Editing a nanobody against a Bacteroidota cupin protein

The target was a quercetin dioxygenase-like cupin family protein from Bacteroidota, or possibly one domain of it.

Target sequence: MRKRFSLFLSSILGIGVKAQYSDNLKTEELFASDINGIGQKIKYPNFTDAKVTIRKITFPPGCSTGWHKHNIPVFSYIFEGVLTIEFEDLETVQYSTGETFAESVNVYHRGINQSEEDVVVLVIYLGGDGQPLSLGK

Starting nanobody, numbered sequentially rather than by an antibody scheme: EVQLVESGGGLVQPGGSLRLSCAASGYTFSTYVHGWYRQAPGKGREFVAAILSGGSAYYADSVKGRFTISRDNSKNTVYLQMNSLRAEDTAVYYCAAGILGRPEIRYWGQGTQVTVSS

All structures here were computed models, and the binding outcomes drawn from them were predictions, not measurements.

The first round combined S56R in the binder's CDR2 with P103Y in CDR3, and predicted affinity fell sharply. S56 had hydrogen-bonded to target D89, while P103 had rested against target F31 and S33. The edited binder could not be placed reliably. Either larger side chain may have crowded its site, but their effects could not be separated, and the starting design remained the parent.

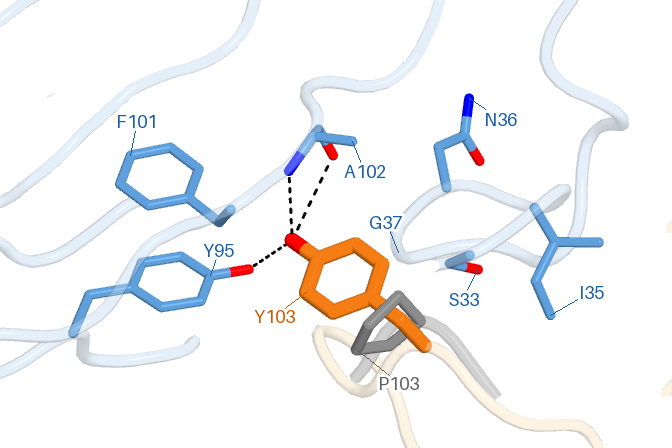
P103Y near target S33, I35 and Y95, with the old side chain gray, the new one orange and target residues blue. Dashes in these pictures mark polar contacts in a single prediction; only those that persist from model to model count as bonds in the text.

L100R, in CDR3, was predicted to be strongly deleterious. The leucine had leaned on target F87, and the arginine variant gave no trustworthy complex. A long, charged side chain was probably a poor partner for that hydrophobic ring.

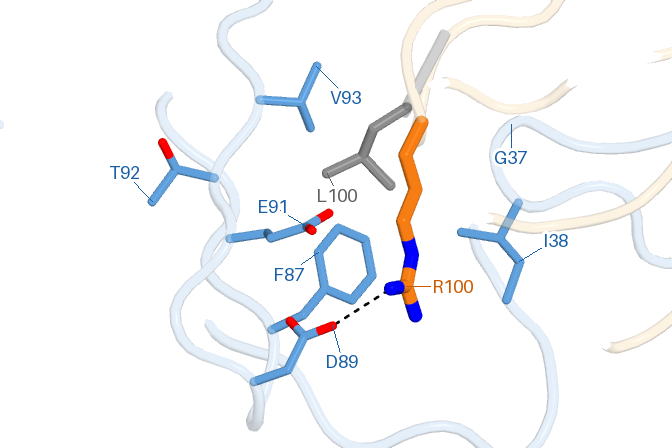
L100R with target I38, F87, E91 and V93.

G101Y, one position along, brought a large predicted loss. The glycine's backbone had hydrogen-bonded to the backbone of target G37 and to target Y95. With tyrosine, no convincing binding mode emerged, perhaps because a broad, rigid ring could not fit where the loop ran so close to the target.

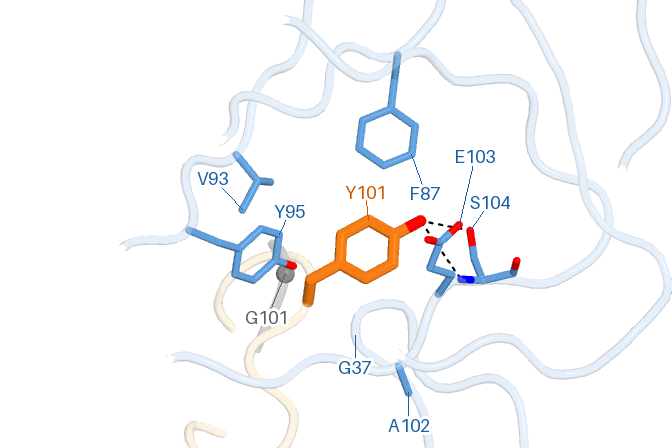
G101Y with target G37, F87, V93 and Y95.

With G98W, also in CDR3, predicted affinity increased. Glycine had made no consistent contact, whereas tryptophan lay against target I38 and G39 and hydrogen-bonded to the backbone of target G37. An indole offers both a flat face and an NH donor, which plausibly suited the exposed backbone of this glycine-rich loop. Binder L52 lost its contact with target I38, but the variant became the parent.

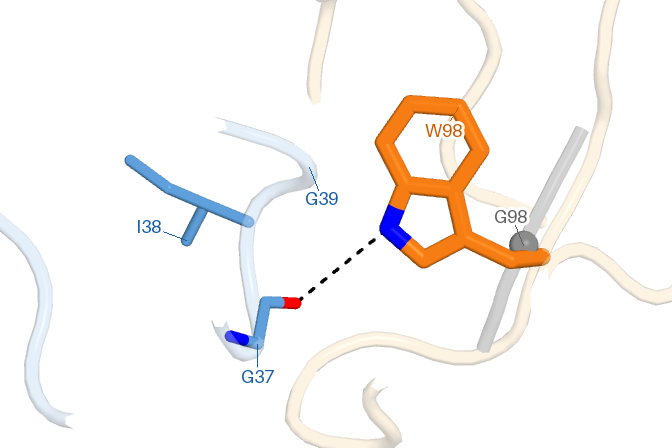
G98W with target G37, I38 and G39.

E104W, further along CDR3, was predicted to be deleterious. The glutamate had only grazed target I35, and tryptophan reached target F31 and S33. However, binder P103 lost its packing against the former and its hydrogen bond to the latter, and W98 lost its bond to target G37. Despite some gains nearby, the new ring seemed to compete for a surface already in use.

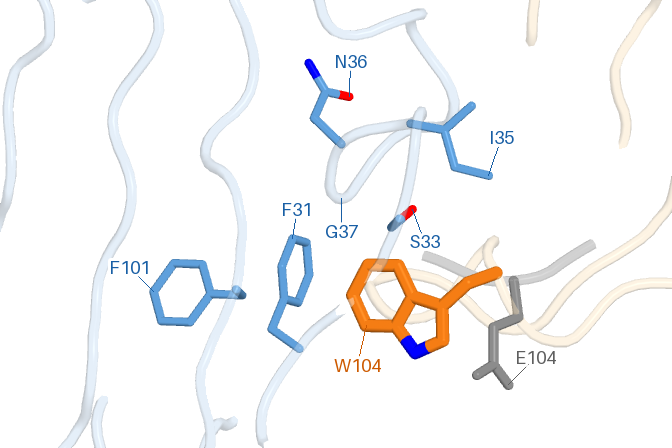
E104W with target F31, S33 and I35.

The next round paired S56V with L100W, for a large predicted loss. In the parent, S56 had hydrogen-bonded to target D89 and L100 had touched target F87 and E91. Valine removed a hydroxyl and tryptophan added considerable bulk. Either could have mattered, and there was no reliable model of the complex to inspect.

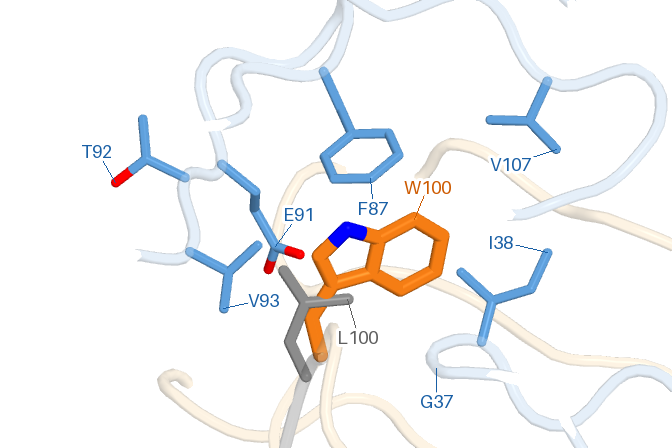
L100W with target F87, E91 and V93.

G54A, in CDR2, was predicted to be neutral. Alanine preserved the backbone hydrogen bond to target E91 and added packing against the same residue. There appeared to be room for a methyl group but little reward for it, and the parent kept its glycine.

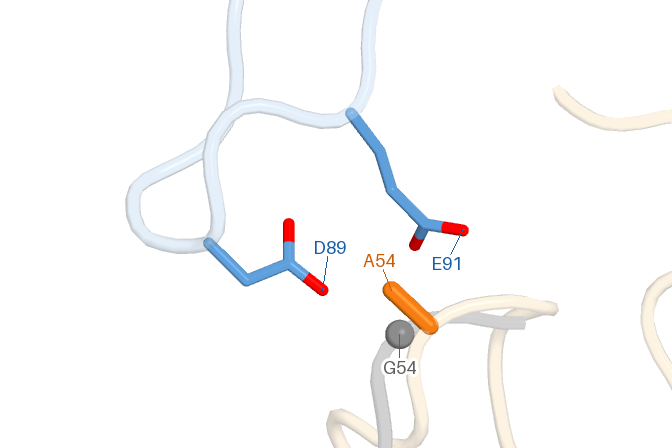
G54A with target D89 and E91.

R102E reversed a charge in CDR3, and predicted affinity decreased. Arginine had formed a salt bridge with target E99 and a hydrogen bond to the backbone of target Q94. Glutamate made neither and merely brushed target N36 and G37, while binder P103 stopped packing against target S33. The acidic target E99 presumably favored a positive neighbor.

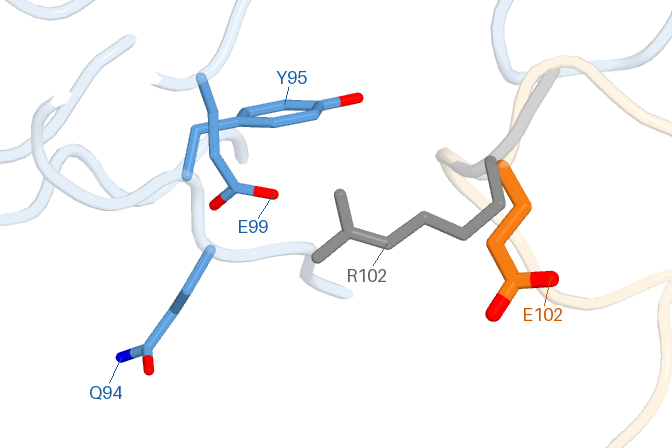
R102E with target Q94, Y95 and E99.

L52P, in CDR2, produced a predicted loss. Leucine had sat against target F87, whereas proline met target L90. Binder S56 and Y58 picked up new hydrogen bonds, but Y58 left target V107, L100 left target F87, and W98 lost its bond to target G37. Proline's constrained backbone may have reshaped CDR2 and shifted the binder off these hydrophobic residues.

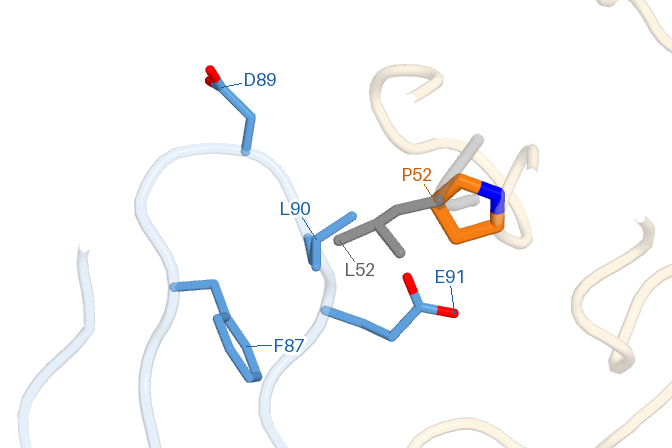
L52P with target F87, D89, L90 and E91.

Together, Y58F in CDR2 and R102G were predicted to be strongly deleterious. Y58 had covered target I38 and V107, and R102 had engaged target Q94 and E99. The variant's position on the target was left uncertain. Glycine could not supply the salt bridge and may also have loosened CDR3, although this round could not apportion the loss.

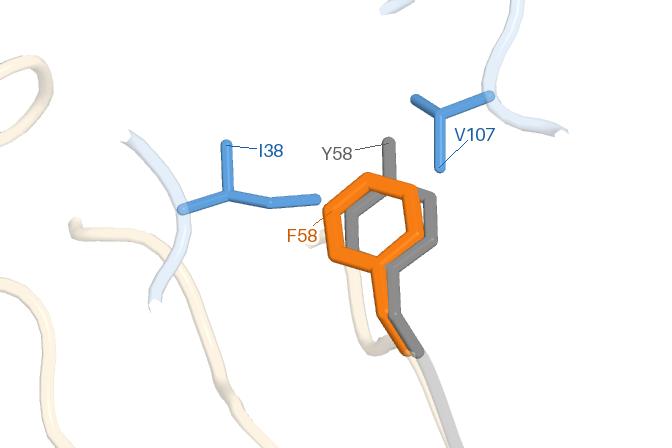
Y58F with target I38 and V107.

Y58F was then paired with R102Q, and predicted affinity decreased relative to the parent. Phenylalanine retained the packing against target I38 and V107, but glutamine gave up arginine's bonds and only skimmed target N36 and G37. That suggested the missing arginine as the cause, though Y58F was never tested alone. Since the loss was milder than in the preceding round, glutamine appeared less disruptive than glycine.

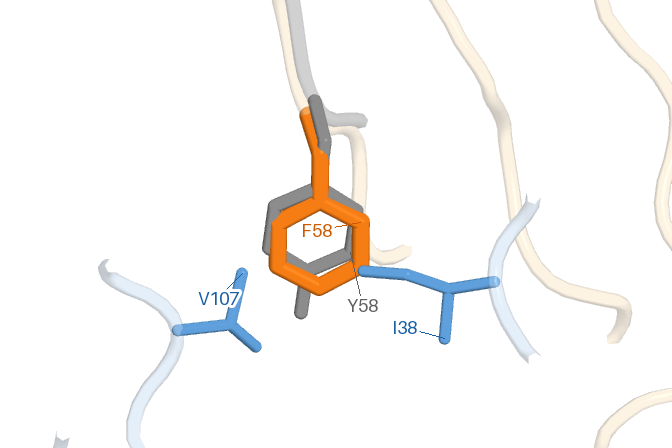
Y58F, from the pairing with R102Q, beside target I38 and V107.

L52W caused a steep drop in predicted affinity. Where leucine had touched target F87, tryptophan spread across target I38, F87, D89, E91 and V107, and binder R106 gained a salt bridge to target D34. Yet Y58 lost target I38, and P103 lost target F31 and its hydrogen bond to target S33. The bulky ring probably made its contacts at the expense of the overall fit.

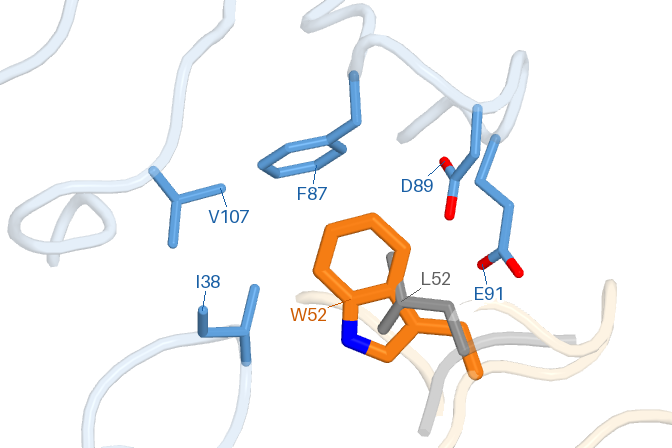
L52W with target I38, F87, D89, E91 and V107.

S53G, in CDR2, left predicted affinity essentially unchanged. Serine had bonded to target E91 through both backbone and side chain, while glycine made only glancing contact with target D89 and E91. A new hydrogen bond from the backbone of binder G54 to target D89 may have compensated. The edit was not kept.

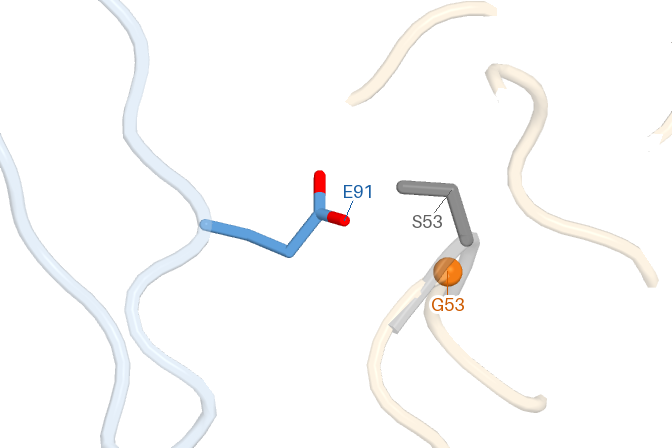
S53G with target E91.

S53V was likewise predicted to be neutral. Valine kept the backbone hydrogen bond to target E91 but lacked the side-chain one, and binder S56 no longer packed against target D89. The serine hydroxyl at position 53 therefore looked dispensable. The parent still carried only G98W.

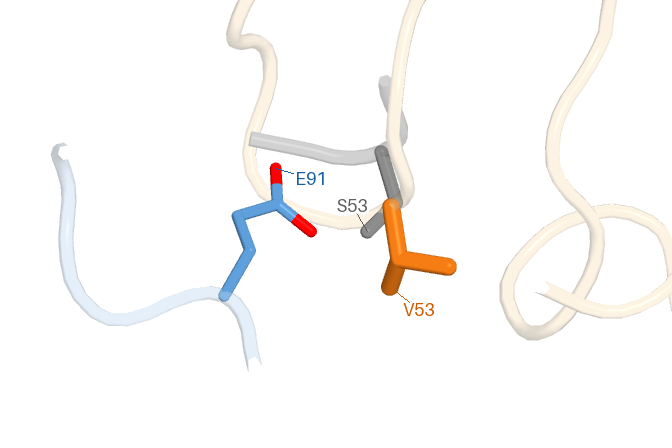
S53V with target E91.

S53Y and G54R, made together, gave a predicted gain. Both positions kept their backbone hydrogen bonds to target E91, and arginine added packing against target L90 and E91. Binder G55 also bonded to target E91, while S56 bonded to the backbone of target E88 and shifted its packing from target D89 to E91. A positive charge may have suited this acidic stretch, although no salt bridge appeared and neither edit could be credited alone. Both were carried forward.

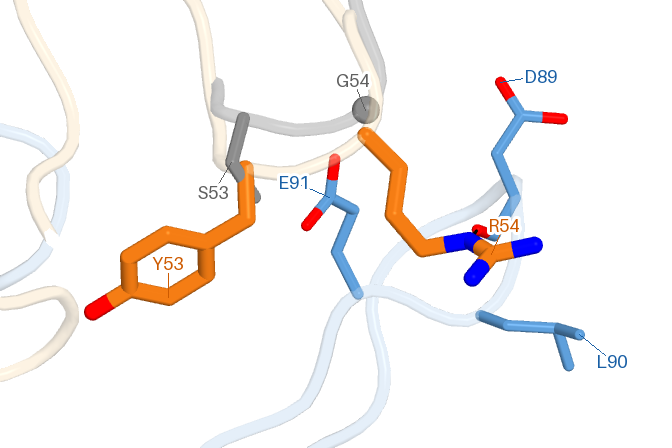
S53Y and G54R with target D89, L90 and E91.

G101K was predicted to be beneficial. In place of glycine's backbone bonds to target G37 and Y95, lysine ran along target V93 and Y95, hydrogen-bonded to the backbone of target Q94 and formed a salt bridge with target E99. Its slender, flexible chain and charged tip apparently suited a site where the tyrosine ring had not. Binder L52, W98 and L100 gained packing against target I38, I35 and G37, respectively, though S56 lost hydrogen bonds and R54 its packing against target L90. This design became the parent.

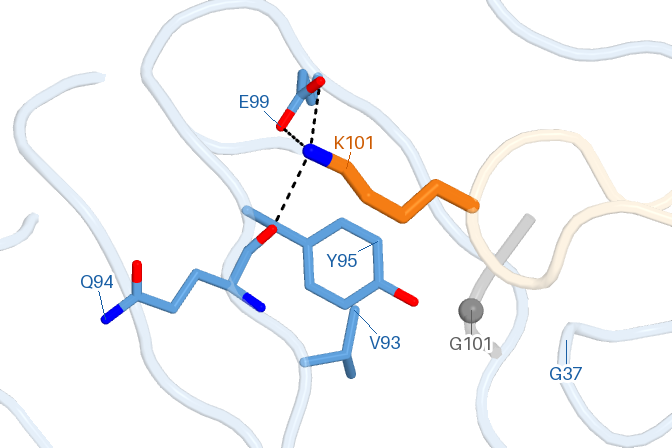
G101K with target V93, Q94, Y95 and E99.

W98F lowered predicted affinity. Phenylalanine still covered target I35, I38 and G39 but could not donate the hydrogen bond to the backbone of target G37. Binder R54 and S56 recovered their earlier contacts, which seemingly did not make up for the missing NH and smaller ring.

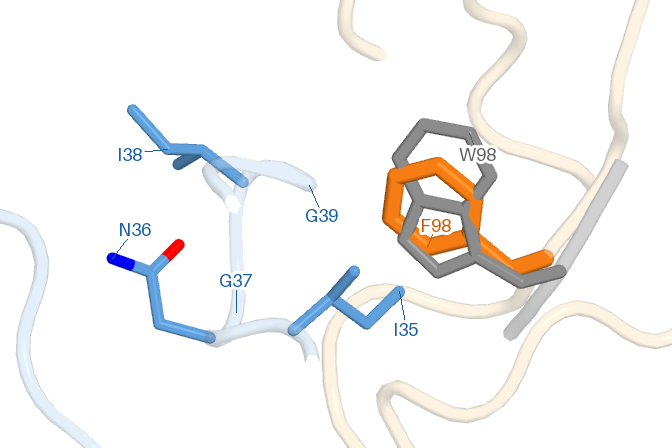
W98F with target I35, G37, I38 and G39.

W98M led to a large predicted loss. Methionine also reached target I35, I38 and G39 without the hydrogen bond, and this time binder L100 and P103 lost their packing against target G37 as well. New contacts from S56 and L100 did not rescue it. The comparison with phenylalanine suggested that a flat aromatic face helped seat CDR3 on this loop, and the parent kept its tryptophan.

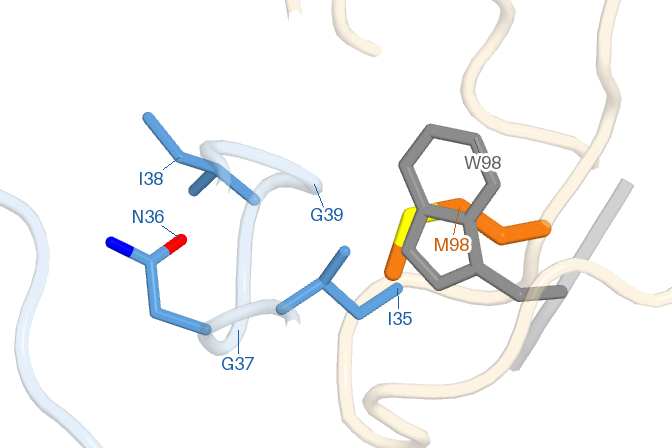
W98M with target I35, G37, I38 and G39.

The best design carried S53Y, G54R, G98W and G101K. Its interface was modeled with confidence, and it represented a large predicted gain over the start.

Final sequence: EVQLVESGGGLVQPGGSLRLSCAASGYTFSTYVHGWYRQAPGKGREFVAAILYRGSAYYADSVKGRFTISRDNSKNTVYLQMNSLRAEDTAVYYCAAWILKRPEIRYWGQGTQVTVSS

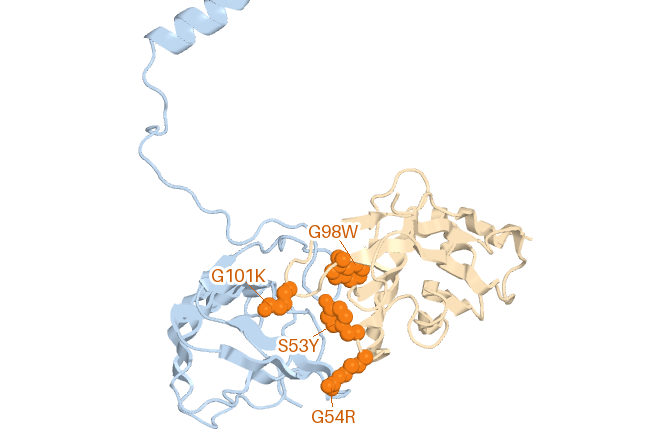
The final complex, with the target pale blue, the binder pale orange and the side chains that differ from the start as orange spheres.

Overall, the predictions favored a binder that wrapped the target loop from F31 to K41 in aromatic and nonpolar side chains. Tryptophan did best at binder position 98, where it combined packing with a hydrogen bond to the target backbone, supported by binder Y58, P103 and I105 and framework Y37 and F47. Near target E99, they favored long, positive side chains: lysine at binder position 101 and, at least before that lysine took over its contacts, arginine at 102. Around target E91, CDR2 bonded largely through its backbone and tolerated several side chains at 53 and 54, with the tyrosine and arginine pair faring best.

The predictions also favored keeping the medium-sized leucines at binder positions 52 and 100. They argued against proline or tryptophan at 52, arginine at 100, tyrosine at 101, glutamate at 102 and tryptophan at 104, and less certainly against replacing S56 or P103, which were changed only in pairs. Added bulk was predicted to help where it filled unused space, and to hurt where it displaced P103 from its contacts with the target loop.